# An antibody Fv against DIR1, mutation by mutation

The target was the putative lipid-transfer protein DIR1 from Arabidopsis thaliana.

Target sequence: AIDLCGMSQDELNECKPAVSKENPTSPSQPCCTALQHADFACLCGYKNSPWLGSFGVDPELASALPKQCGLANAPTC

Starting Fv, numbered sequentially along each chain: VH: QVQLQESGPGLVKPSQTLSLTCSFSGFSVSDVGFILGWIRQPSGKGLEWLAHINYDDGKHYNPSLKSRLTISKDTSKNQVSLKITSVTAADTAVYFCAHLDVEYLALAYWGQGTLVTVSS VL: DIQMTQSTSSLSASVGDRVTITCRASQSYDLFLNWYQQKPGKAVKLLIYYASKLASGVPSRFSGSGSGTDYTLTISSLQQEDFATYFCQQDYSSTLTFGQGTKLEIK

Predicted structure:
């Protein structure tokens, strides 16, 4: 099982549609629930990772996701 | 279990095209999050990243070599290939393929490498 | 591009020694640094990812630390099988780069 920045593989996959470069959606409730236990400093560090683009992730949407989920203490990348 | 093996020609003459193939088991080119890259190492020297390709066919190349490189994947054979055109002696190296482990977000699974010598 | 420098190309040590290998980035960055072990004729092995996290199956005598521009790999008690070349690697920028390597040799 994946464990990246406090999030499991299933949790990361749940959030992926909300950060997709093509046809992004609003984050699902399970995605937002998972972000409550995520390590945001860790996630912010991956913003410019070459691997992030390989997953089809929009880094601006990824950095905005915690605020879309209403998480008050999320750091701004 | 994850296994990778590089296959290449061994010896290539200058100006020809070098073709490499990475065959692997334990994962698929179609897996979400699939990324496979090529890295080379000239004798006694450091490691140089060449290219990688992902499951949605996104391709990424080392800018210093981009004009000479083509990476591709073959879904039916579950293989990734790299071509390097117009080779010179500077392209003599051990060539490795490596697979990204999504848990680490790092190239965690490497083949043993295949030596390619460019010589007339 | 972020260039990675391992200023020591070769280091001699004895079994049981504590060994530290250093790596410096050309600009400050957030912990996206990996450490690899290479032995002749063998597949390269990931030791450390995200600067300090130990990959599965890697002995606990290996550890990573550092931040910003300065990163270290430490082997707390060197074993015979640890004589190898060690590379740091950044995967922050769009061009992946490796340090030049540090060869750890028996004294």
């Amino acid at each position: 099982a994946i464990d990246l920045c406090g999030m499991s593989q299933d949790e990361l996959n749940e959030c992926k549609p909300a950060v997709s470069k093509e046809n992004p959606t609003s984050p699902s409730q399970p995605c937002c629930t998972a972000l409550q236990h995520a390590d945001f400093a860790c996630l912010c560090g991956y913003k410019n990772s070459p691997w992030l683009g390989s997953f089809g992730v929009d880094p601006e949407l990824a950095s905005a996701l915690p605020k879309q989920c209403g998480l008050a203490n999320a750091p701004t990348c | 279990q994850v296994q990778l093996q590089e296959s290449g020609p061994g010896l290539v003459k200058p100006s020809q095209t070098l073709s490499l193939t990475c065959s692997f088991s334990g994962f698929s080119v179609s897996d979400v999050g699939f990324i496979l890259g090529w890295i080379r190492q000239p004798s006694g020297k450091g490691l140089e990243w060449l290219a990688h390709i992902n499951y949605d066919d996104g391709k990424h190349y080392n800018p210093s070599l981009k004009s000479r490189l083509t990476i591709s994947k073959d879904t039916s054979k579950n293989q990734v290939s790299l071509k390097i055109t117009s080779v010179t002696a500077a392209d003599t190296a051990v060539y490795f393929c490596a697979h990204l482990d999504v848990e680490y977000l790092a190239l965690a699974y490497w083949g043993q490498g295949t030596l390619v010598t460019v010589s007339s | 591009d972020i260039q990675m420098t391992q200023s020591t190309s070769s280091l001699s040590a004895s079994v049981g020694d504590r060994v530290t290998i250093t790596c410096r980035a050309s600009q400050s960055y957030d912990l996206f640094l990996n450490w690899y072990q290479q032995k002749p004729g063998k597949a390269v092995k990931l030791l450390i990812y995200y600067a300090s996290k130990l990959a599965s199956g890697v002995p606990s005598r290996f550890s990573g630390s550092g931040s910003g521009t300065d990163y270290t790999l430490t082997i707390s008690s060197l074993q015979q099988e640890d004589f190898a070349t060690y590379f740091c690697q950044q995967d922050y920028s769009s061009t992946l780069t490796f340090g030049q390597g540090t060869k750890l040799e028996i004294k």

All structures and binding outcomes here came from computed models of the complex, not from measurements.

## The heavy and light CDR loops

If heavy I35V, N54D and H60Y were made together, binding to DIR1 would probably be unchanged. Neither the starting Fv nor this CDR-H1 and CDR-H2 mutant could be placed reliably on the target, so there were no contacts to compare. The starting Fv remained the parent sequence, the best design so far and the basis for the next mutant.

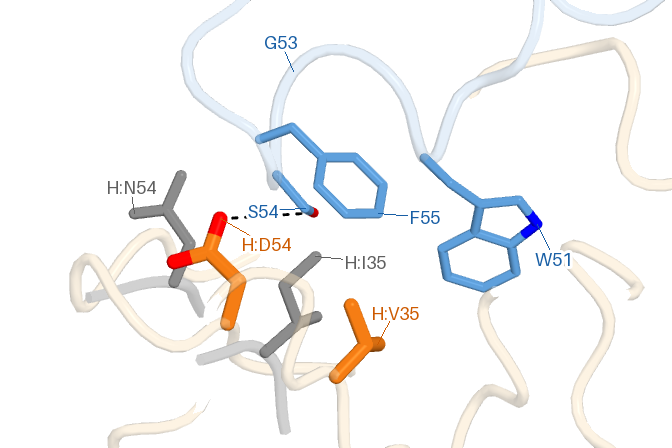
Heavy N54D and I35V near target W51, G53, S54 and F55, with old side chains in gray, new ones in orange and target residues in blue. Throughout, dashed lines are the polar contacts of just the one model drawn; the text goes by what most predictions agree on, which may be fewer bonds.

For the mutant with heavy N54D alone, predicted binding was no different. Exchanging this CDR-H2 amide for a carboxylate left the binding mode uncertain, and the mutation was set aside.

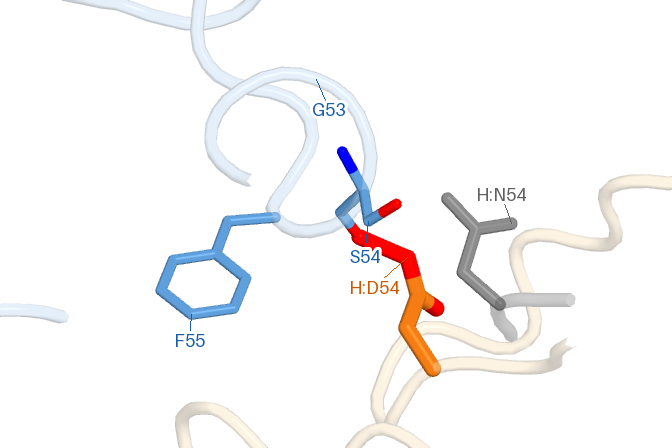
Heavy N54D beside target G53, S54 and F55.

After light Y50L, D91M and S93Y, the predicted affinity was lower, and the mutant was dropped. It removed an aromatic ring from CDR-L2 and a charge from CDR-L3, but without a dependable pose, no contact could explain the loss.

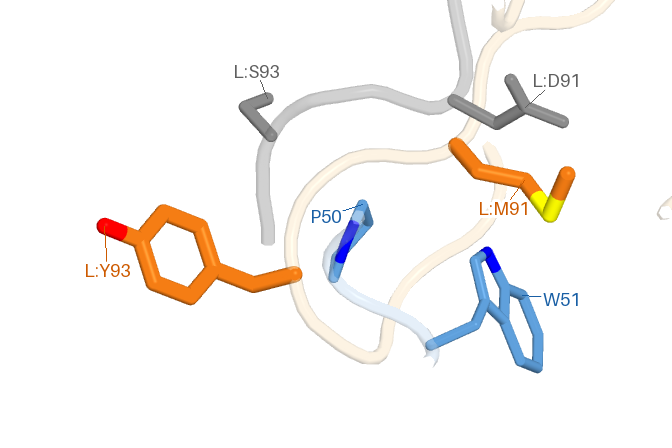
Light D91M and S93Y near target P50 and W51.

## CDR-H1 and the target helix around N13

With heavy D31N and G33F, binding would probably be improved. A credible pose emerged, in which heavy N31 only grazed target Q9 while heavy F33 lay against target L12, N13 and F55. A ring in place of glycine plausibly covered exposed hydrophobic surface, although the two mutations were never separated. This mutant became the parent sequence.

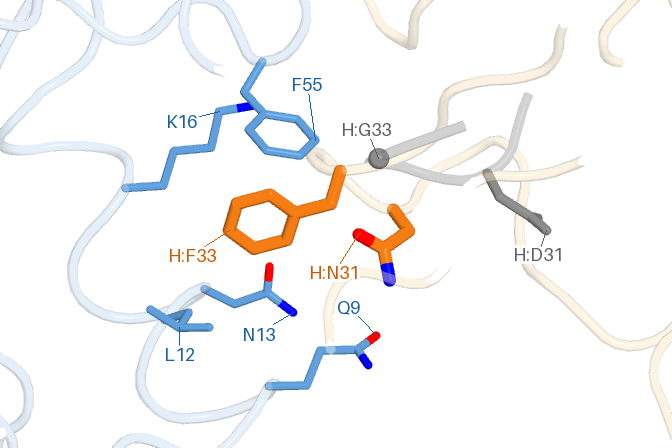
Heavy G33F and D31N with target Q9, L12, N13, K16 and F55.

## Around the target's N48 loop and W51 helix

For the light D30E and Y92R mutant, the modelled interface bound about as well as before. Light D30 had lacked a steady partner, whereas the longer glutamate hydrogen-bonded to target N48. Light residue 92, in CDR-L3, skimmed target P50 either way. The new bond brought no evident net benefit, and the parent sequence stayed.

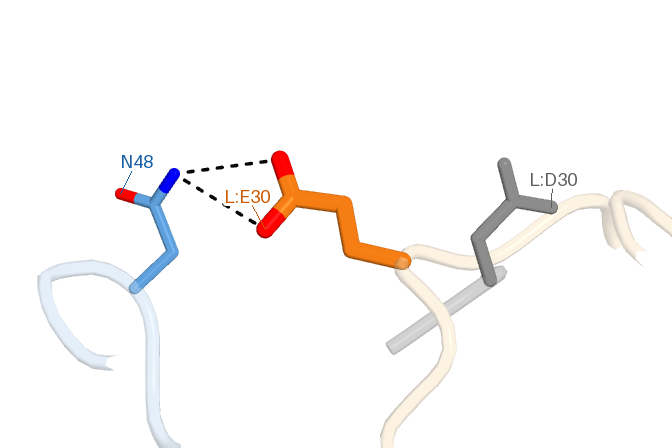
Light D30E beside target N48, with the old binder laid onto the new pose.

After heavy V32S and N54D with light F32Y, the computed affinity was about the same, so none was kept. Heavy S32 gained a hydrogen bond to target N13, and light Y32 bonded to the backbone of target N48 and S49. However, heavy D54 lost the asparagine's bond to the target S54 backbone, and light Y32 no longer rested on target Y46. Gains and losses may have cancelled.

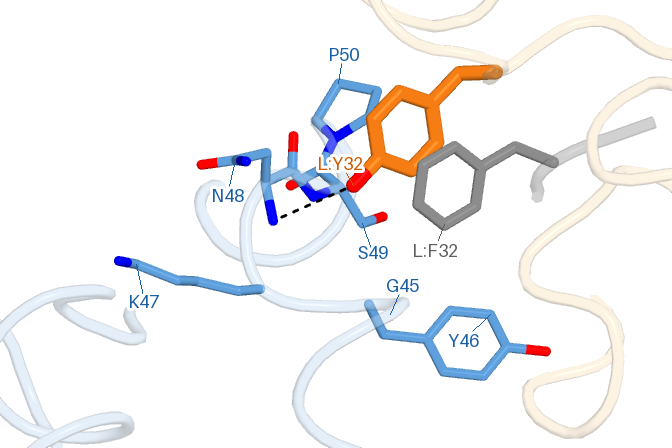
Light F32Y against the target stretch from G45 to P50.

Had heavy N54H, H60N and V102Q been adopted, binding would probably have been compromised. In the parent sequence, heavy N54 bonded to the target S54 backbone, heavy H60 brushed the same serine, and heavy V102 in CDR-H3 sat against target Q9 and F55. The mutant had no reliable pose. A polar glutamine may have suited the target's F55 ring poorly, but the CDR-H2 mutations could equally have been responsible.

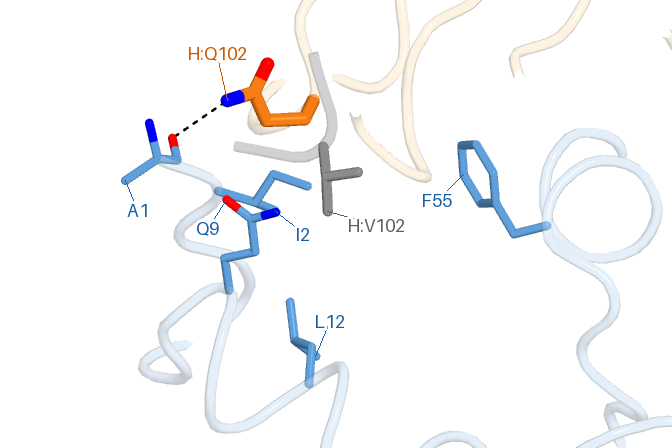
Heavy V102Q with target A1, I2, Q9, L12 and F55.

For the mutant combining heavy V32D and H52S with light Y50R and S93W, predicted binding was slightly worse, and it was not kept. Heavy V32 had contacted target K16 and heavy H52 had leaned on target W51, while both light residues had been peripheral. Shrinking the histidine may have uncovered the tryptophan, but the new pose was too uncertain to tell.

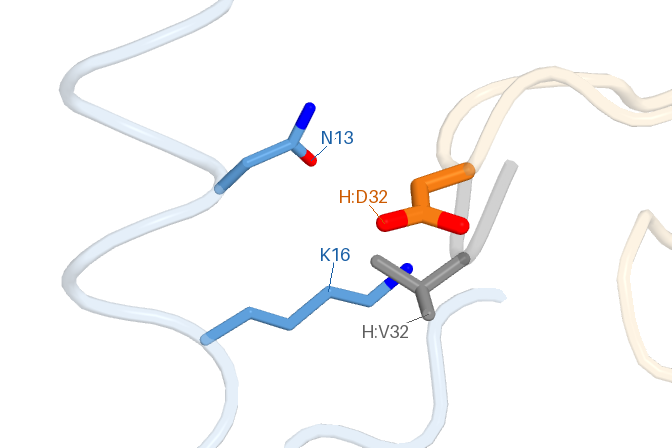
Heavy V32D near target N13 and K16.

After heavy N31D, F33G and I35V with light F32Y, the expected affinity was roughly unchanged, and the parent sequence stood. The first two mutations restored starting residues, and the pose shifted. Heavy G33 hardly reached target F55, heavy V35 lost touch with target S54, and heavy V32 moved from target K16 to Q9. Meanwhile light Y32 hydrogen-bonded to the backbone of target G45 and S49. The heavy F33 ring was apparently dispensable here, perhaps because the rearranged contacts compensated.

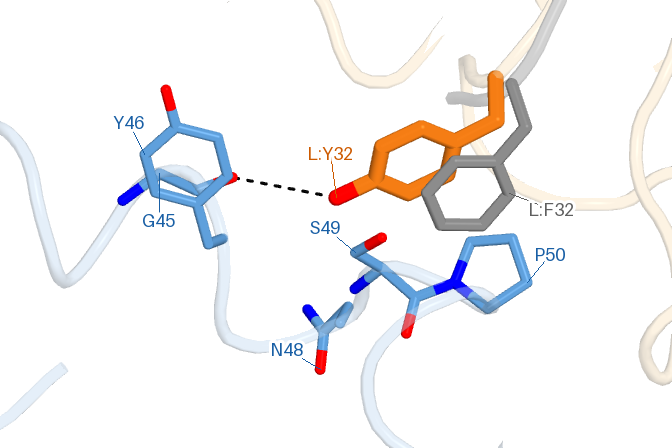
Light F32Y with target G45, Y46, N48, S49 and P50, the old binder superimposed on the new pose.

## CDR-H3 and the rim of the interface

If heavy V102L were made, binding would probably be stronger. Valine had touched target Q9 and F55, and leucine kept both while extending to target L4 and L12. Because this mutation came alone, the gain could be assigned to it, most likely because the longer aliphatic side chain filled a hydrophobic patch more completely. It was carried forward.

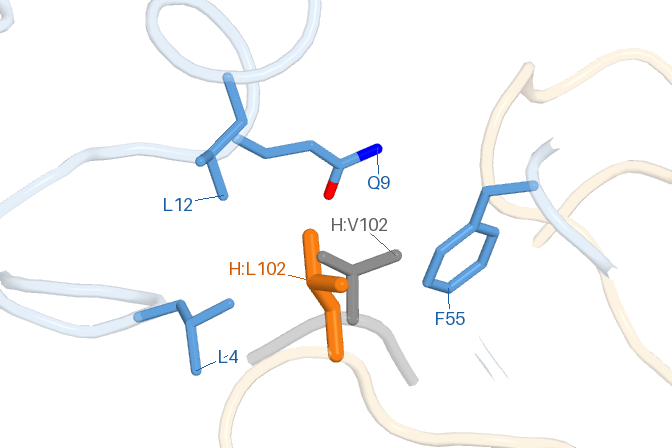
Heavy V102L among target L4, Q9, L12 and F55.

For heavy N54D combined with light F32L and K53R, the interface was predicted to bind better, giving a new parent sequence. Heavy D54 again gave up the bond to the target S54 backbone. Light L32 held target Y46 and S49 but released N48, which light Y92 picked up, and light R53 stayed at the fringe of target C42 and Y46. These contacts did not readily explain the gain.

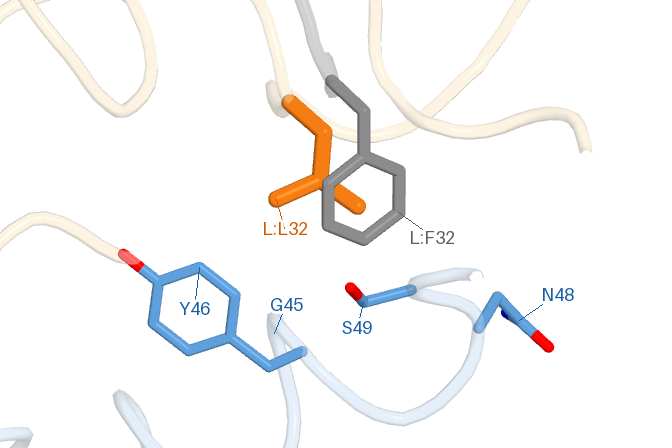
Light F32L beside target G45, Y46, N48 and S49.

After heavy V32S, E103K and Y104H with light Y92R, the predicted affinity was slightly higher, and all four were retained. Heavy S32 turned a packing contact with target N13 into a hydrogen bond and preserved the backbone bond to target K16. Heavy K103 put a positive charge where a negative one had faced target D3. Heavy H104 and light R92 kept their predecessors' partners, while light D30 gained a bond to target N48. Better polar matching may have helped, though no single mutation could be credited.

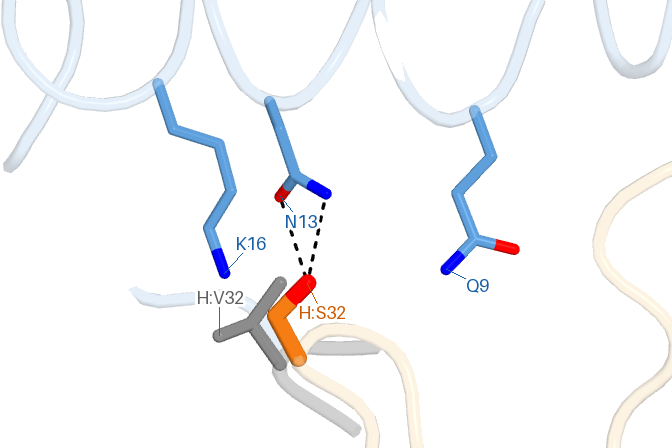
Heavy V32S with target Q9, N13 and K16.

## The surface from target D3 to W51 and F55

With light L96M, binding would probably be unaffected. Leucine and methionine at this CDR-L3 position both nestled against target W51, suggesting that either hydrophobic side chain served. Despite new contacts elsewhere, including a bond from light R53 to target Y46, the parent sequence kept leucine.

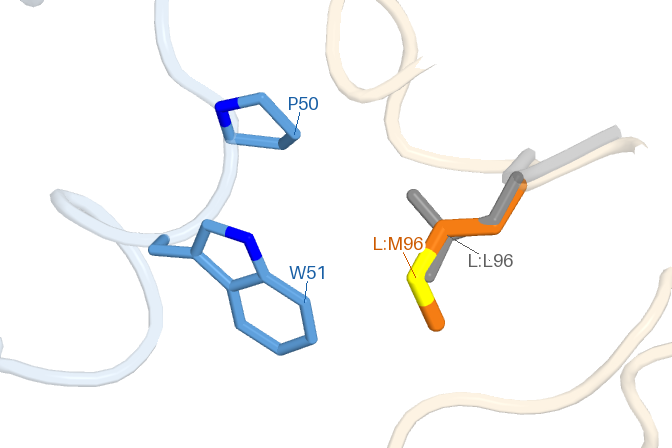
Light L96M next to target P50 and W51.

For the mutant with heavy K103E and L105I and light R53K, modelled binding was essentially the same, and nothing was carried forward. Heavy I105 retained target Y46, W51 and F55 and added L4, while light K53 remained marginal. Heavy E103 touched target D3 just as lysine had, which argued against a decisive charge pairing there.

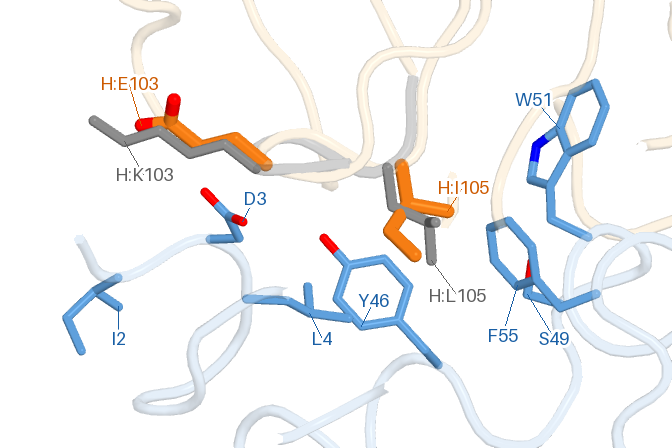
Heavy L105I and K103E with target residues including D3, L4, Y46, W51 and F55.

After heavy I35T, K103L and H104F, the computed affinity was lower, so the parent sequence was retained. Heavy L103 spread from target D3 onto I2 and Q9, and heavy F104 made only glancing contact. Heavy T35 kept target W51 but lost S54 and F55. A hydroxyl beside the tryptophan may have been costly, although the CDR-H3 mutations could also have contributed.

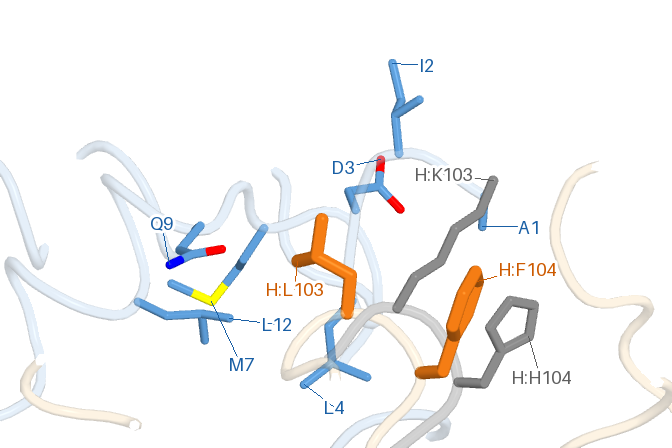
Heavy K103L and H104F near target A1 to L4, M7, Q9 and L12.

If heavy I35V, H60Y and L107F were made, binding would probably be improved, and this mutant became the parent sequence. Heavy V35 lost the same contacts as threonine had, so that loss alone was an unlikely cause of the previous decline. Heavy Y60 only brushed target G53 and S54. Heavy F107 replaced leucine against target W51, where an aromatic ring might fit more snugly. The other two mutations had appeared in the neutral first mutant, but in a different background, so the phenylalanine's role remained an inference.

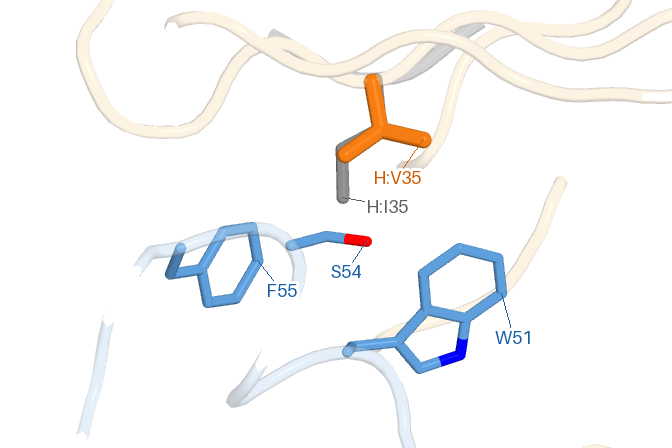
Heavy I35V beside target W51, S54 and F55.

## The whole interface

That mutant was the best overall, with far better predicted binding than the starting Fv and a confidently modelled interface. It carried heavy D31N, V32S, G33F, I35V, N54D, H60Y, V102L, E103K, Y104H and L107F, and light F32L, K53R and Y92R.

Final sequence: VH: QVQLQESGPGLVKPSQTLSLTCSFSGFSVSNSFFVLGWIRQPSGKGLEWLAHIDYDDGKYYNPSLKSRLTISKDTSKNQVSLKITSVTAADTAVYFCAHLDLKHLAFAYWGQGTLVTVSS VL: DIQMTQSTSSLSASVGDRVTITCRASQSYDLLLNWYQQKPGKAVKLLIYYASRLASGVPSRFSGSGSGTDYTLTISSLQQEDFATYFCQQDRSSTLTFGQGTKLEIK

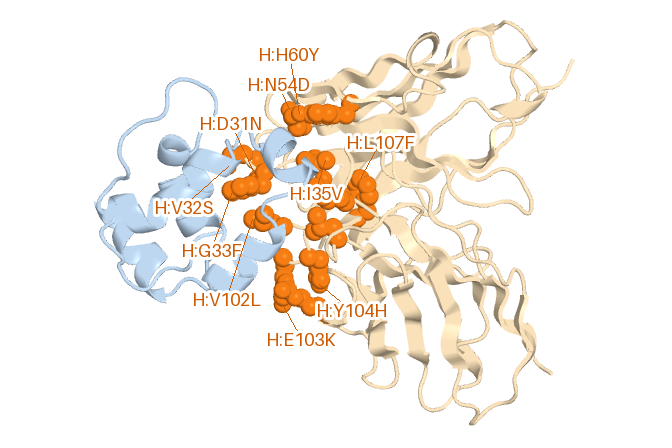
The final complex, with DIR1 in pale blue, the Fv in pale orange and side chains that differ from the start as orange spheres.

The predictions favored a largely hydrophobic enclosure for target W51 and F55. Heavy V35, H52, L100, L105 and F107 and light L96 surrounded the tryptophan, and light D91 hydrogen-bonded to it. Heavy F33 and L102 bridged target F55 and the helix bearing Q9 and L12, while heavy Y55 bonded to the target F55 backbone. Leucine over valine at heavy 102 was the best-supported single preference, whereas similar hydrophobic residues were tolerated at heavy 105 and light 96.

At the rim, the favored design offered hydrogen bonds from heavy S32 to target N13 and K16, light D30 to target N48, and light R53 to target Y46, although extra bonds did not reliably raise predicted affinity. The predictions disfavored combinations that put polar residues at heavy 35 or 102, shrank heavy H52, or replaced light Y50 and D91. Each of those warnings came from a mutant with several mutations, so none was established for one position alone.